Engineer: The target is an OmpH family outer membrane protein from Hymenobacteraceae.

Target sequence: MLLLSLFLVSNLSQAQTPITQVHKAADKLTREMVSVLQLNEADAVQLYKYNRERFTKLATLQQQAAQLTQRQEDLKRSQLEQEYHERIFRILNAQQYVQYKRFKESRREFTQPTQVMASLGR

Starting nanobody, numbered sequentially rather than by an antibody scheme: QVQLVESGGGLVQAGGTLKLSCAASGSLSSFDSLAWYRQAPGKQRELVASILLNELPLYADSVKGRFTISKDNAENTLYLRMNSLKPEDTAVYYCKALLIRGGRTYNYWGQGTQVTVSS

This is the structural model for those sequences.
């Protein structure tokens, strides 16, 4: 009885995986960015992919952070953020890119990504 | 070649509900986006709602909380459930499928169904 209860609790905990919450956060950002930047459908599809990829990479980095120095973690974060911004740059026109820069300055997903990712583990 | 056929339009009083259907001749899951557009007289066609990559629904601000996009892959049918209809929702509603392949965008449109909301 107790061994079955421990097994069931473990399985229930695994059913609420971090990747599901990571994707929910990425999708929330995608909805807001599509609206603010007035993206067409094709660009929205690309943004959906880029946001899920960025959040997944940030989550992986967060999980590995205890095994990295602060400098190693900062370098890895900077590299993935640069890759993301380069992809966004390719899909936005000049006016949308100005709006994107302004949007980023107001959003915790860009100004405090480590804190946002930590909160998804609740 | 995909054919899309809308149905379910009609005349309804303000505050009413309609459910639009869009039957597809092929699999809906193969498209990168499935969407409803509408065009009111004298206005440009506008996006109402879409499902990106079979997963993420998006809505125009004017319909958020009132309209719901959904699909049934087994029946190859896209739906738009419209609640709390307003006279401003009066338009021809179009079903649309988007395919991105090899860097090119392919758009497939239905013929449209009229929705008229009377005060």
């Amino acid at each position: 009885m107790l061994l079955l209860s421990l097994f069931l609790v473990s399985n229930l905990s695994q059913a609420q995986t971090p990747i599901t919450q990571v994707h929910k956060a990425a999708d929330k950002l995608t909805r807001e960015m599509v609206s603010v930047l007035q993206l067409n459908e094709a660009d929205a599809v690309q943004l959906y992919k880029y946001n899920r990829e960025r959040f997944t990479k940030l989550a992986t980095l967060q999980q590995q952070a205890a095994q990295l120095t602060q400098r190693q973690e900062d370098l890895k974060r900077s590299q993935l953020e640069q890759e993301y911004h380069e992809r966004i740059f390719r899909i936005l026109n000049a006016q949308q890119y100005v709006q994107y820069k302004r949007f980023k300055e107001s959003r915790r997903e860009f100004t405090q990504p480590t804190q946002v990712m930590a909160s998804l583990g609740r | 070649q995909v054919q899309l056929v809308e149905s379910g339009g009609g005349l309804v009083q303000a505050g009413g509900t309609l459910k639009l259907s869009c039957a597809a001749s092929g699999s809906l899951s193969s498209f990168d986006s499935l969407a409803w557009y509408r065009q009111a007289p004298g206005k440009q066609r506008e996006l109402v709602a879409s499902i990106l990559l079979n997963e993420l629904p998006l809505y125009a601000d004017s319909v958020k909380g009132r309209f719901t996009i959904s699909k049934d892959n087994a029946e190859n049918t896209l739906y738009l459930r419209m609640n709390s209809l307003k006279p401003e929702d009066t338009a021809v509603y179009y079903c649309k499928a988007l395919l991105i392949r090899g860097g090119r965008t392919y758009n497939y449109w239905g013929q449209g169904t009229q929705v008229t909301v009377s005060s």

Analyst: All structures and binding effects discussed here are computed predictions, not measurements.

Engineer: Tell me if p.Leu56Phe in the binder compromises binding.

Analyst: No, predicted binding is about the same. In CDR2, either side chain rests against the target's Asp27 and Tyr48. The aromatic ring seems to fit without adding anything, so the starting design remains the current lead.

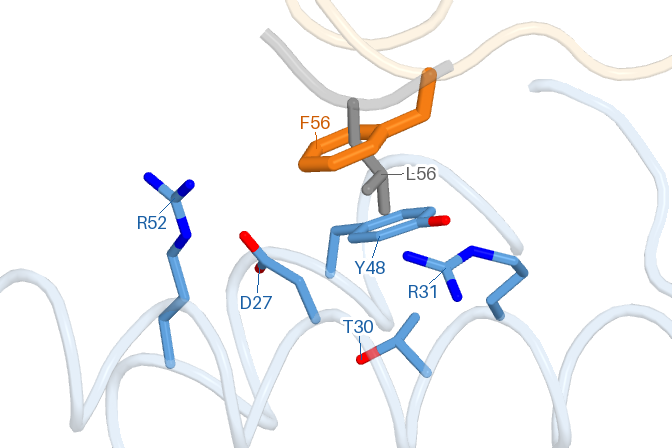
The p.Leu56Phe site, with the old side chain gray, the new one orange, and target residues including Asp27 and Tyr48 blue. In every panel, a dashed line is a polar contact in that particular model; some don't hold up in repeat predictions, and the text doesn't count them.

Engineer: Imagine the current lead with p.Asp32Tyr/p.Leu52Trp/p.Leu53Ile/p.Leu58Val. How would its affinity compare?

Analyst: Predicted affinity is far lower. In the lead, Asp32 of CDR1 touches target Val45, while the three CDR2 leucines cover target Val34, Ala44, Val45, Tyr48 and Lys49. The mutant cannot be placed reliably. Tryptophan may be too bulky at position 52, but no single mutation can be blamed.

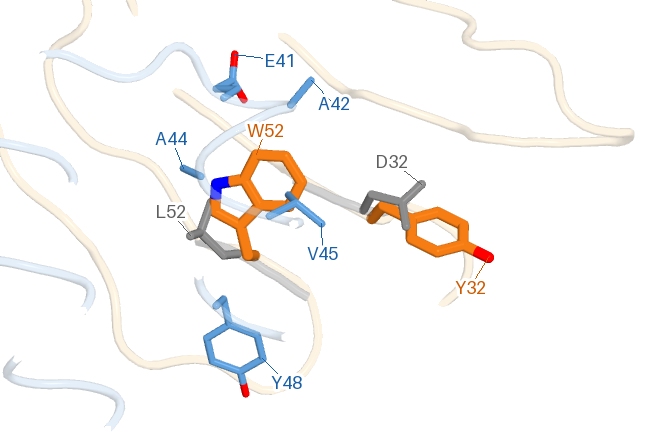
Mutations p.Leu52Trp and p.Asp32Tyr laid onto the lead's pose, near target Ala44, Val45 and Tyr48.

Engineer: I'm curious whether p.Ala35Arg/p.Lys96His leaves the target bound more firmly.

Analyst: No, far less firmly, by prediction. The lead's Lys96 in CDR3 forms a salt bridge with target Glu41, which binder Ala35 only grazes. No dependable complex emerges for the mutant. Histidine, shorter and mostly neutral, probably loses the bridge, and arginine may crowd the site.

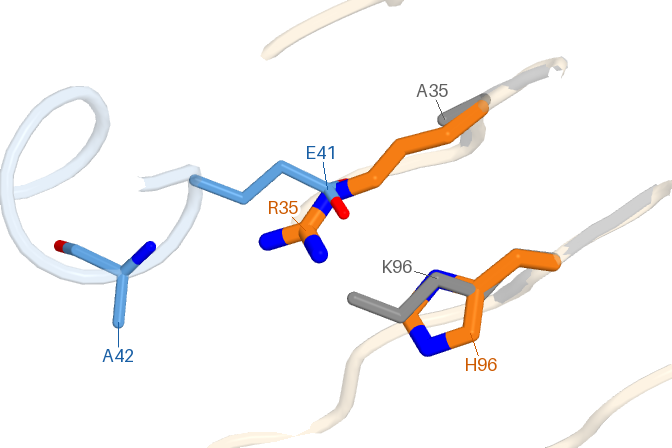
Mutations p.Ala35Arg/p.Lys96His laid onto the lead's pose, beside target Glu41 and Ala42.

Engineer: Would p.Gly103Asp/p.Thr105Tyr likely compromise the binder's hold?

Analyst: Unlikely; the hold is predicted to tighten. In CDR3, Thr105 hardly reaches target Ala42, whereas tyrosine lies against it and hydrogen-bonds to target Gln46. Position 103 makes no lasting contact either way, so tyrosine is the likelier contributor, though it isn't tested alone. Both mutations are carried forward.

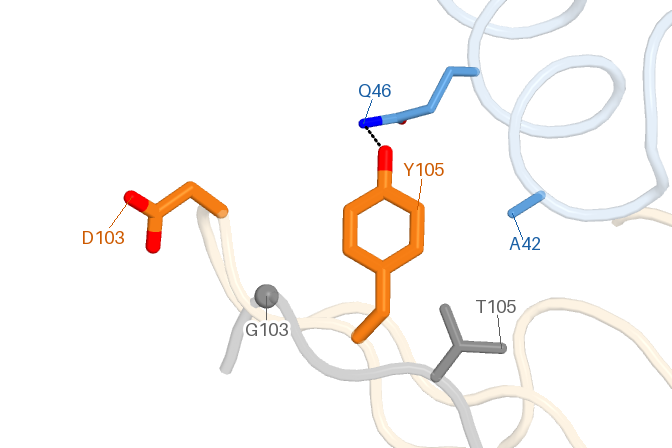
Mutations p.Gly103Asp/p.Thr105Tyr, with target Ala42 and Gln46.

Engineer: Does the p.Leu53Gly mutant represent an improvement?

Analyst: Yes, a predicted improvement. Leucine's contact with target Lys49 gives way to a backbone hydrogen bond with target Tyr48. Binder Leu56 and Leu58 also gain contacts with target Thr30 and Arg31, respectively, suggesting that glycine lets CDR2 settle differently. That apparently outweighs binder Ile100 leaving target Val45 and binder Glu55 approaching the target's similarly charged Asp27. This becomes the current lead.

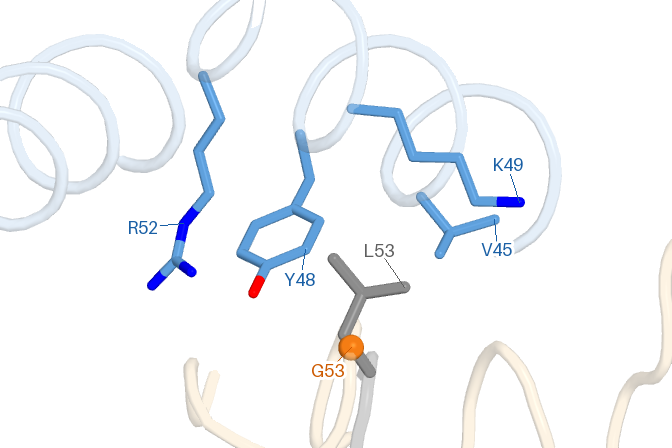
The p.Leu53Gly site, with target Val45, Tyr48, Lys49 and Arg52.

Engineer: Would swapping the current lead for p.Leu52Arg/p.Gly53Ser/p.Pro57Tyr/p.Leu58Asn improve our hit?

Analyst: No, it's a large predicted setback. The lead's Leu52 and Leu58 cover largely nonpolar target surface, while the backbones of Gly53 and Pro57 hydrogen-bond to target Tyr48 and Arg31. The mutant's placement is uncertain, but polar replacements for the leucines and a reshaped loop could undermine both kinds of contact.

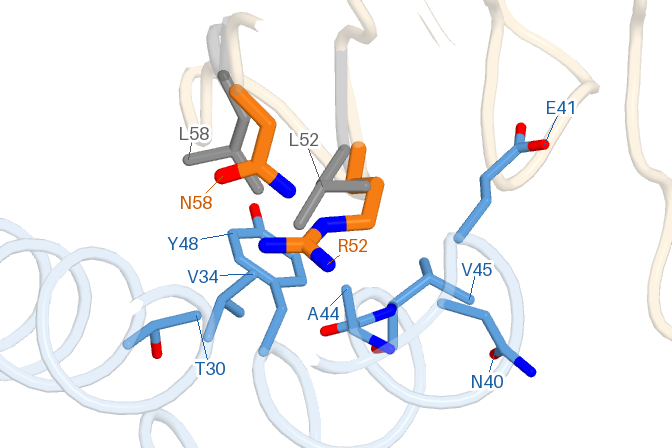
Mutations p.Leu52Arg and p.Leu58Asn laid onto the lead's pose, near target Val34, Ala44, Val45 and Tyr48.

Engineer: Tell me if p.Leu58Met compromises binding.

Analyst: No, modelled binding is roughly unchanged. Methionine meets target Arg31 and Val34 as leucine does, and binder Leu56 picks up a contact with that arginine. A flexible hydrophobic chain of similar size seems acceptable here, but the current lead keeps leucine.

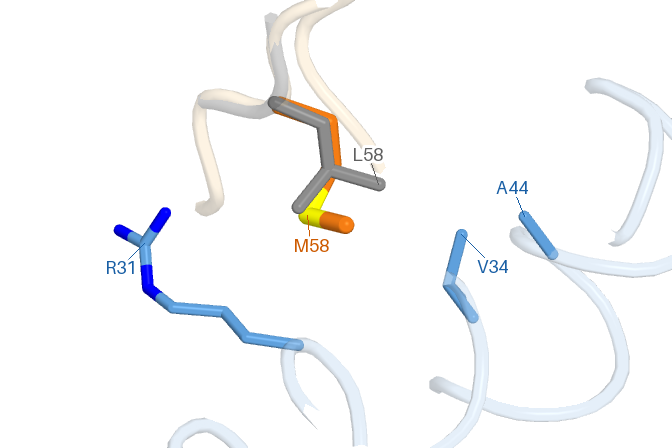
The p.Leu58Met site, with target Arg31, Val34 and Ala44.

Engineer: Imagine a version differing only by p.Asp32Glu/p.Gly53Leu. How does its affinity compare?

Analyst: Its computed affinity is much lower. The lead's Asp32 forms a salt bridge with target Lys49; glutamate keeps it and also touches target Val45. The restored Leu53 leans on target Tyr48 and Lys49 but lacks the backbone hydrogen bond. Undoing the glycine plausibly hurts, although glutamate may share the blame.

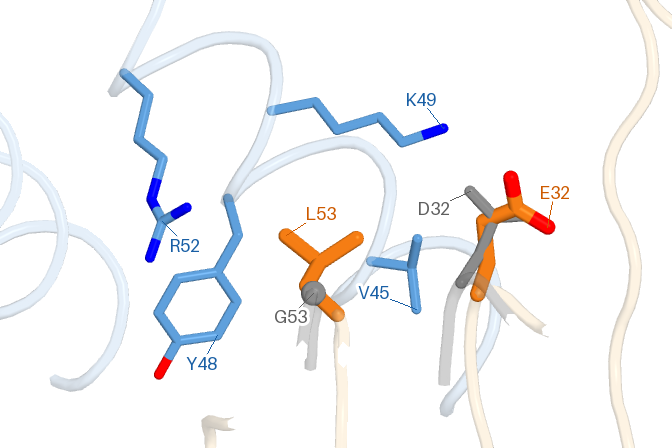
Mutations p.Asp32Glu/p.Gly53Leu, with target Val45, Tyr48 and Lys49.

Engineer: I'm curious whether p.Glu55Arg holds the target more firmly than the current lead does.

Analyst: No, it's expected to hold much less firmly. Glu55 in CDR2 forms a salt bridge with target Arg52, and arginine puts two positive charges together there. The unfavorable pairing with target Asp27 disappears, and binder Ile100 shifts from target Gln46 to Val45, but trading attraction for repulsion appears to dominate.

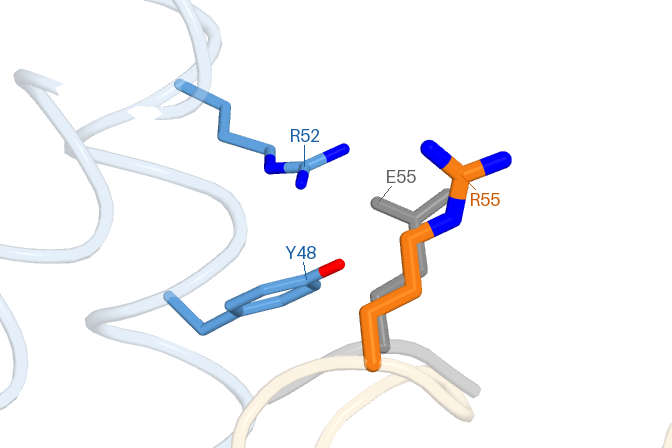
The p.Glu55Arg site, with target Tyr48 and Arg52.

Engineer: Would p.Gly53Ala likely compromise the hold?

Analyst: Yes, severely, according to the prediction. Alanine touches target Tyr48 but loses the backbone hydrogen bond to it, and binder Ile100 again trades target Gln46 for Val45. Only a methyl group is added, which suggests that the loop benefits from a close approach or backbone shape that glycine allows best.

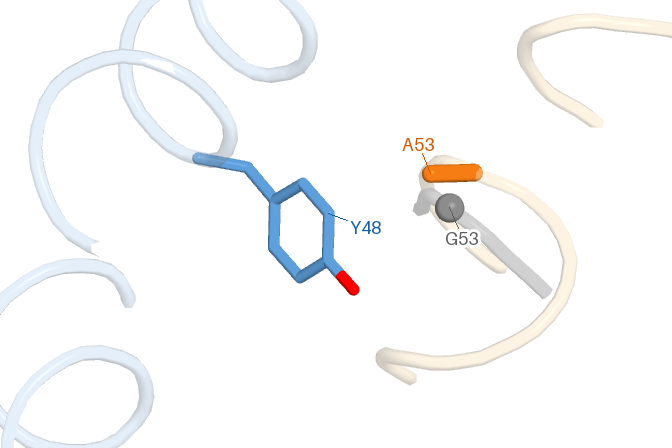
The p.Gly53Ala site, with target Tyr48.

Engineer: Does p.Ala35Ile/p.Leu52Lys represent an improvement in binding?

Analyst: No, a large predicted regression. The lead's Leu52 nestles against target Ala44, Val45 and Tyr48, where burying a lysine's charge would probably be costly. Isoleucine at binder position 35 could also crowd target Glu41. Without a trustworthy model of this complex, both remain inferences.

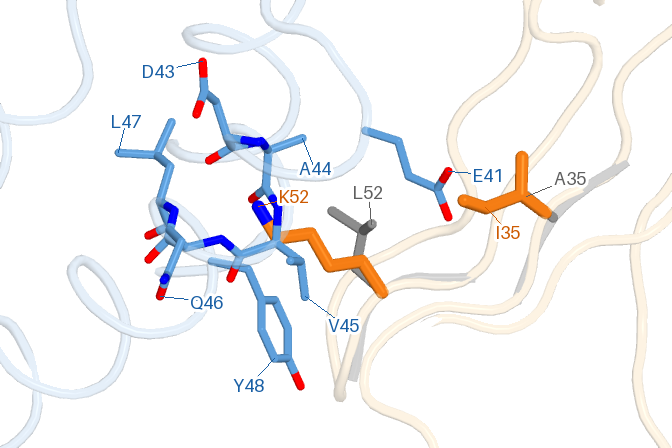
Mutations p.Ala35Ile/p.Leu52Lys laid onto the lead's pose, near target Glu41, Ala44, Val45 and Tyr48.

Engineer: Would switching to p.Asp32Gln/p.Glu55Tyr/p.Leu56Gln/p.Leu98Tyr improve our hit?

Analyst: No, the computed result is a major setback. This removes the acids that pair with target Lys49 and Arg52, makes position 56 polar, and enlarges the CDR3 residue lying against target Glu41 and Ala42. No clear binding arrangement emerges. Losing the salt bridges is a plausible cause, but the effects can't be separated.

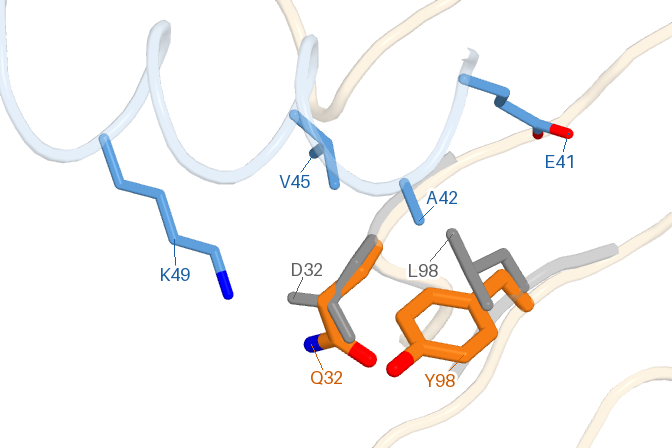
Mutations p.Leu98Tyr and p.Asp32Gln laid onto the lead's pose, near target Glu41, Ala42, Val45 and Lys49.

Engineer: Does p.Ser33Asn/p.Gly53Arg/p.Leu56Ile/p.Leu58Val leave the target more firmly bound?

Analyst: No, predicted binding is far weaker. In the lead, Ser33 hydrogen-bonds to target Glu41, and Leu56 and Leu58 lie along the target helix from Asp27 to Val34. The mutant's own contacts are unresolved. Replacing Gly53 is suspect given the alanine result, though the other three mutations may also spoil the fit.

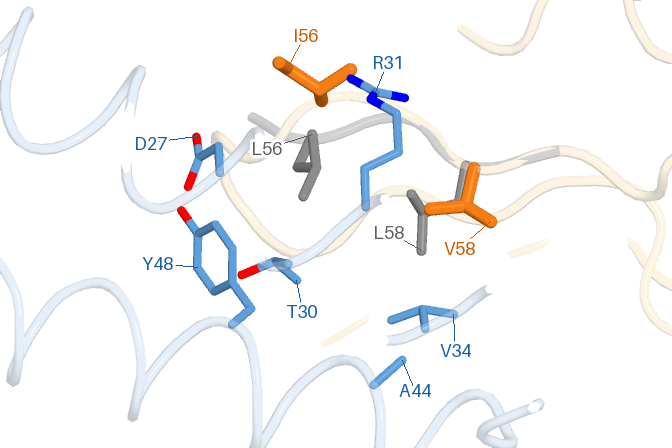
Mutations p.Leu56Ile and p.Leu58Val laid onto the lead's pose, near target Asp27, Thr30, Arg31 and Val34.

Engineer: Is p.Leu52Phe/p.Leu56Val likely to compromise the hold?

Analyst: Yes, the modelled hold is much poorer. Both leucines touch target Tyr48 in the lead, and the mutant finds no convincing position on the target. Staying hydrophobic is apparently not enough: phenylalanine may overfill the space by target Ala44 and Val45, while valine may fall short of target Asp27 and Thr30.

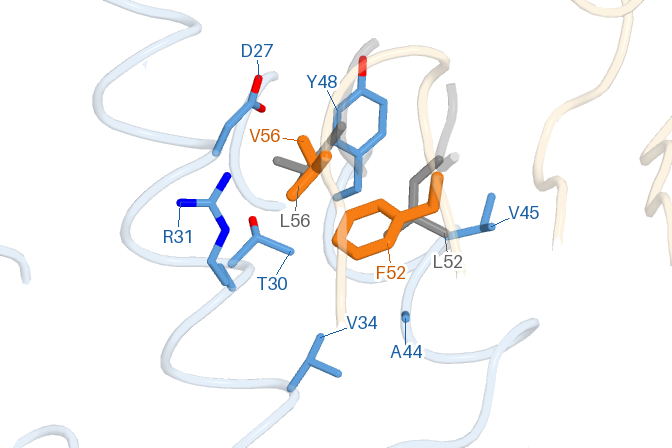
Mutations p.Leu52Phe/p.Leu56Val, with target Asp27, Thr30, Ala44, Val45 and Tyr48.

Engineer: Is the p.Leu28Ile/p.Asn54Gly/p.Leu99Arg/p.Tyr105Phe mutant an improvement?

Analyst: Yes, predicted binding improves. Phe105 gives up tyrosine's hydrogen bond but rests against both target Ala42 and Gln46, so the hydroxyl seems dispensable. Binder positions 28, 54 and 99 have no consistent target contact before or after. Binder Glu55 no longer sits near target Asp27, possibly easing repulsion, and binder Ile100 loses touch with target Gln46. The contacts don't single out a cause, and all four mutations enter the current lead.

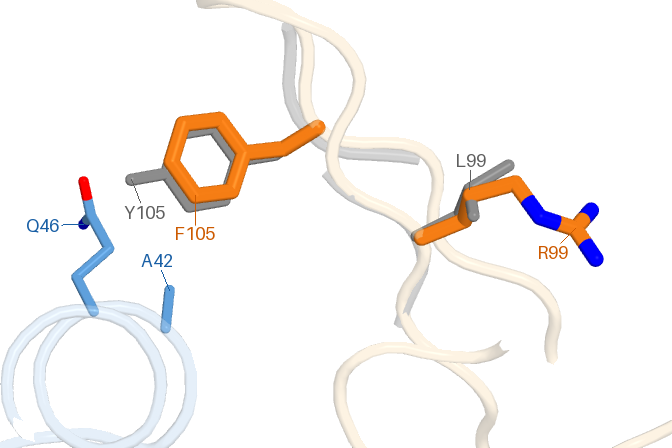
Mutations p.Tyr105Phe and p.Leu99Arg, with target Ala42 and Gln46.

Engineer: Would replacing the current lead with p.Ser33Thr/p.Glu55Arg/p.Leu56Phe/p.Pro57Arg improve our hit?

Analyst: No, it's predicted to be a severe setback. It repeats the charge reversal facing target Arg52 and alters the residues that hydrogen-bond to target Glu41 and Arg31. The complex is too uncertain to read. Since Phe56 is tolerated alone in the starting design and Arg55 alone is damaging, the reversal is a likely contributor.

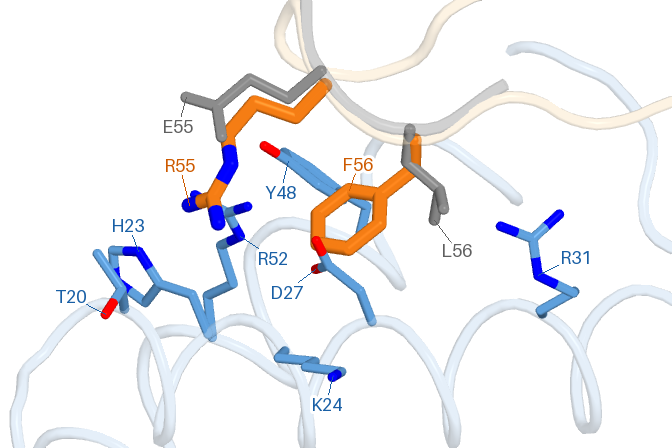
Mutations p.Leu56Phe and p.Glu55Arg laid onto the lead's pose, near target Asp27, Arg31, Tyr48 and Arg52.

Engineer: Which design is best overall?

Analyst: The one carrying p.Leu28Ile/p.Leu53Gly/p.Asn54Gly/p.Leu99Arg/p.Gly103Asp/p.Thr105Phe. It is predicted to bind far better than the start, with a confidently modelled interface.

Its sequence: QVQLVESGGGLVQAGGTLKLSCAASGSISSFDSLAWYRQAPGKQRELVASILGGELPLYADSVKGRFTISKDNAENTLYLRMNSLKPEDTAVYYCKALRIRGDRFYNYWGQGTQVTVSS

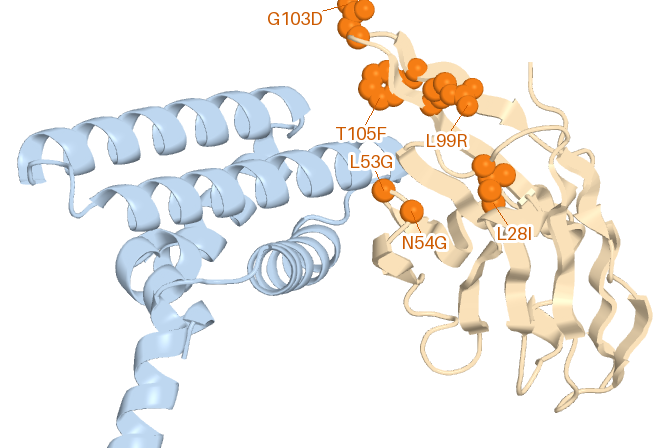
The whole final complex, with the target pale blue, the binder pale orange, and side chains that differ from the start as orange spheres.

Engineer: What does this target want from a binder?

Analyst: The predictions favor well-fitted hydrophobic side chains on its helices. Binder Leu52 covers target Ala44, Val45 and Tyr48; Leu56 covers target Asp27, Thr30 and Tyr48; and Leu58 covers target Arg31 and Val34. Phenylalanine at 56 or methionine at 58 is tolerated without gain. In CDR3, Leu98 meets target Ala42, and both improved mutants involving position 105 put an aromatic ring by target Ala42 and Gln46.

They also favor matched polar partners: binder Asp32 with target Lys49, binder Glu55 with target Arg52, and binder Lys96, Ser33 and framework Tyr37 around target Glu41. The backbone of binder Pro57 hydrogen-bonds to target Arg31. Glycine is preferred at binder position 53, perhaps for loop shape, since its hydrogen bond isn't among the final model's main contacts.

The clearest things to avoid are a side chain at 53 and a positive charge at 55. Bulky or charged replacements for Leu52 also accompany large predicted losses, as does replacing Lys96, though always alongside other mutations.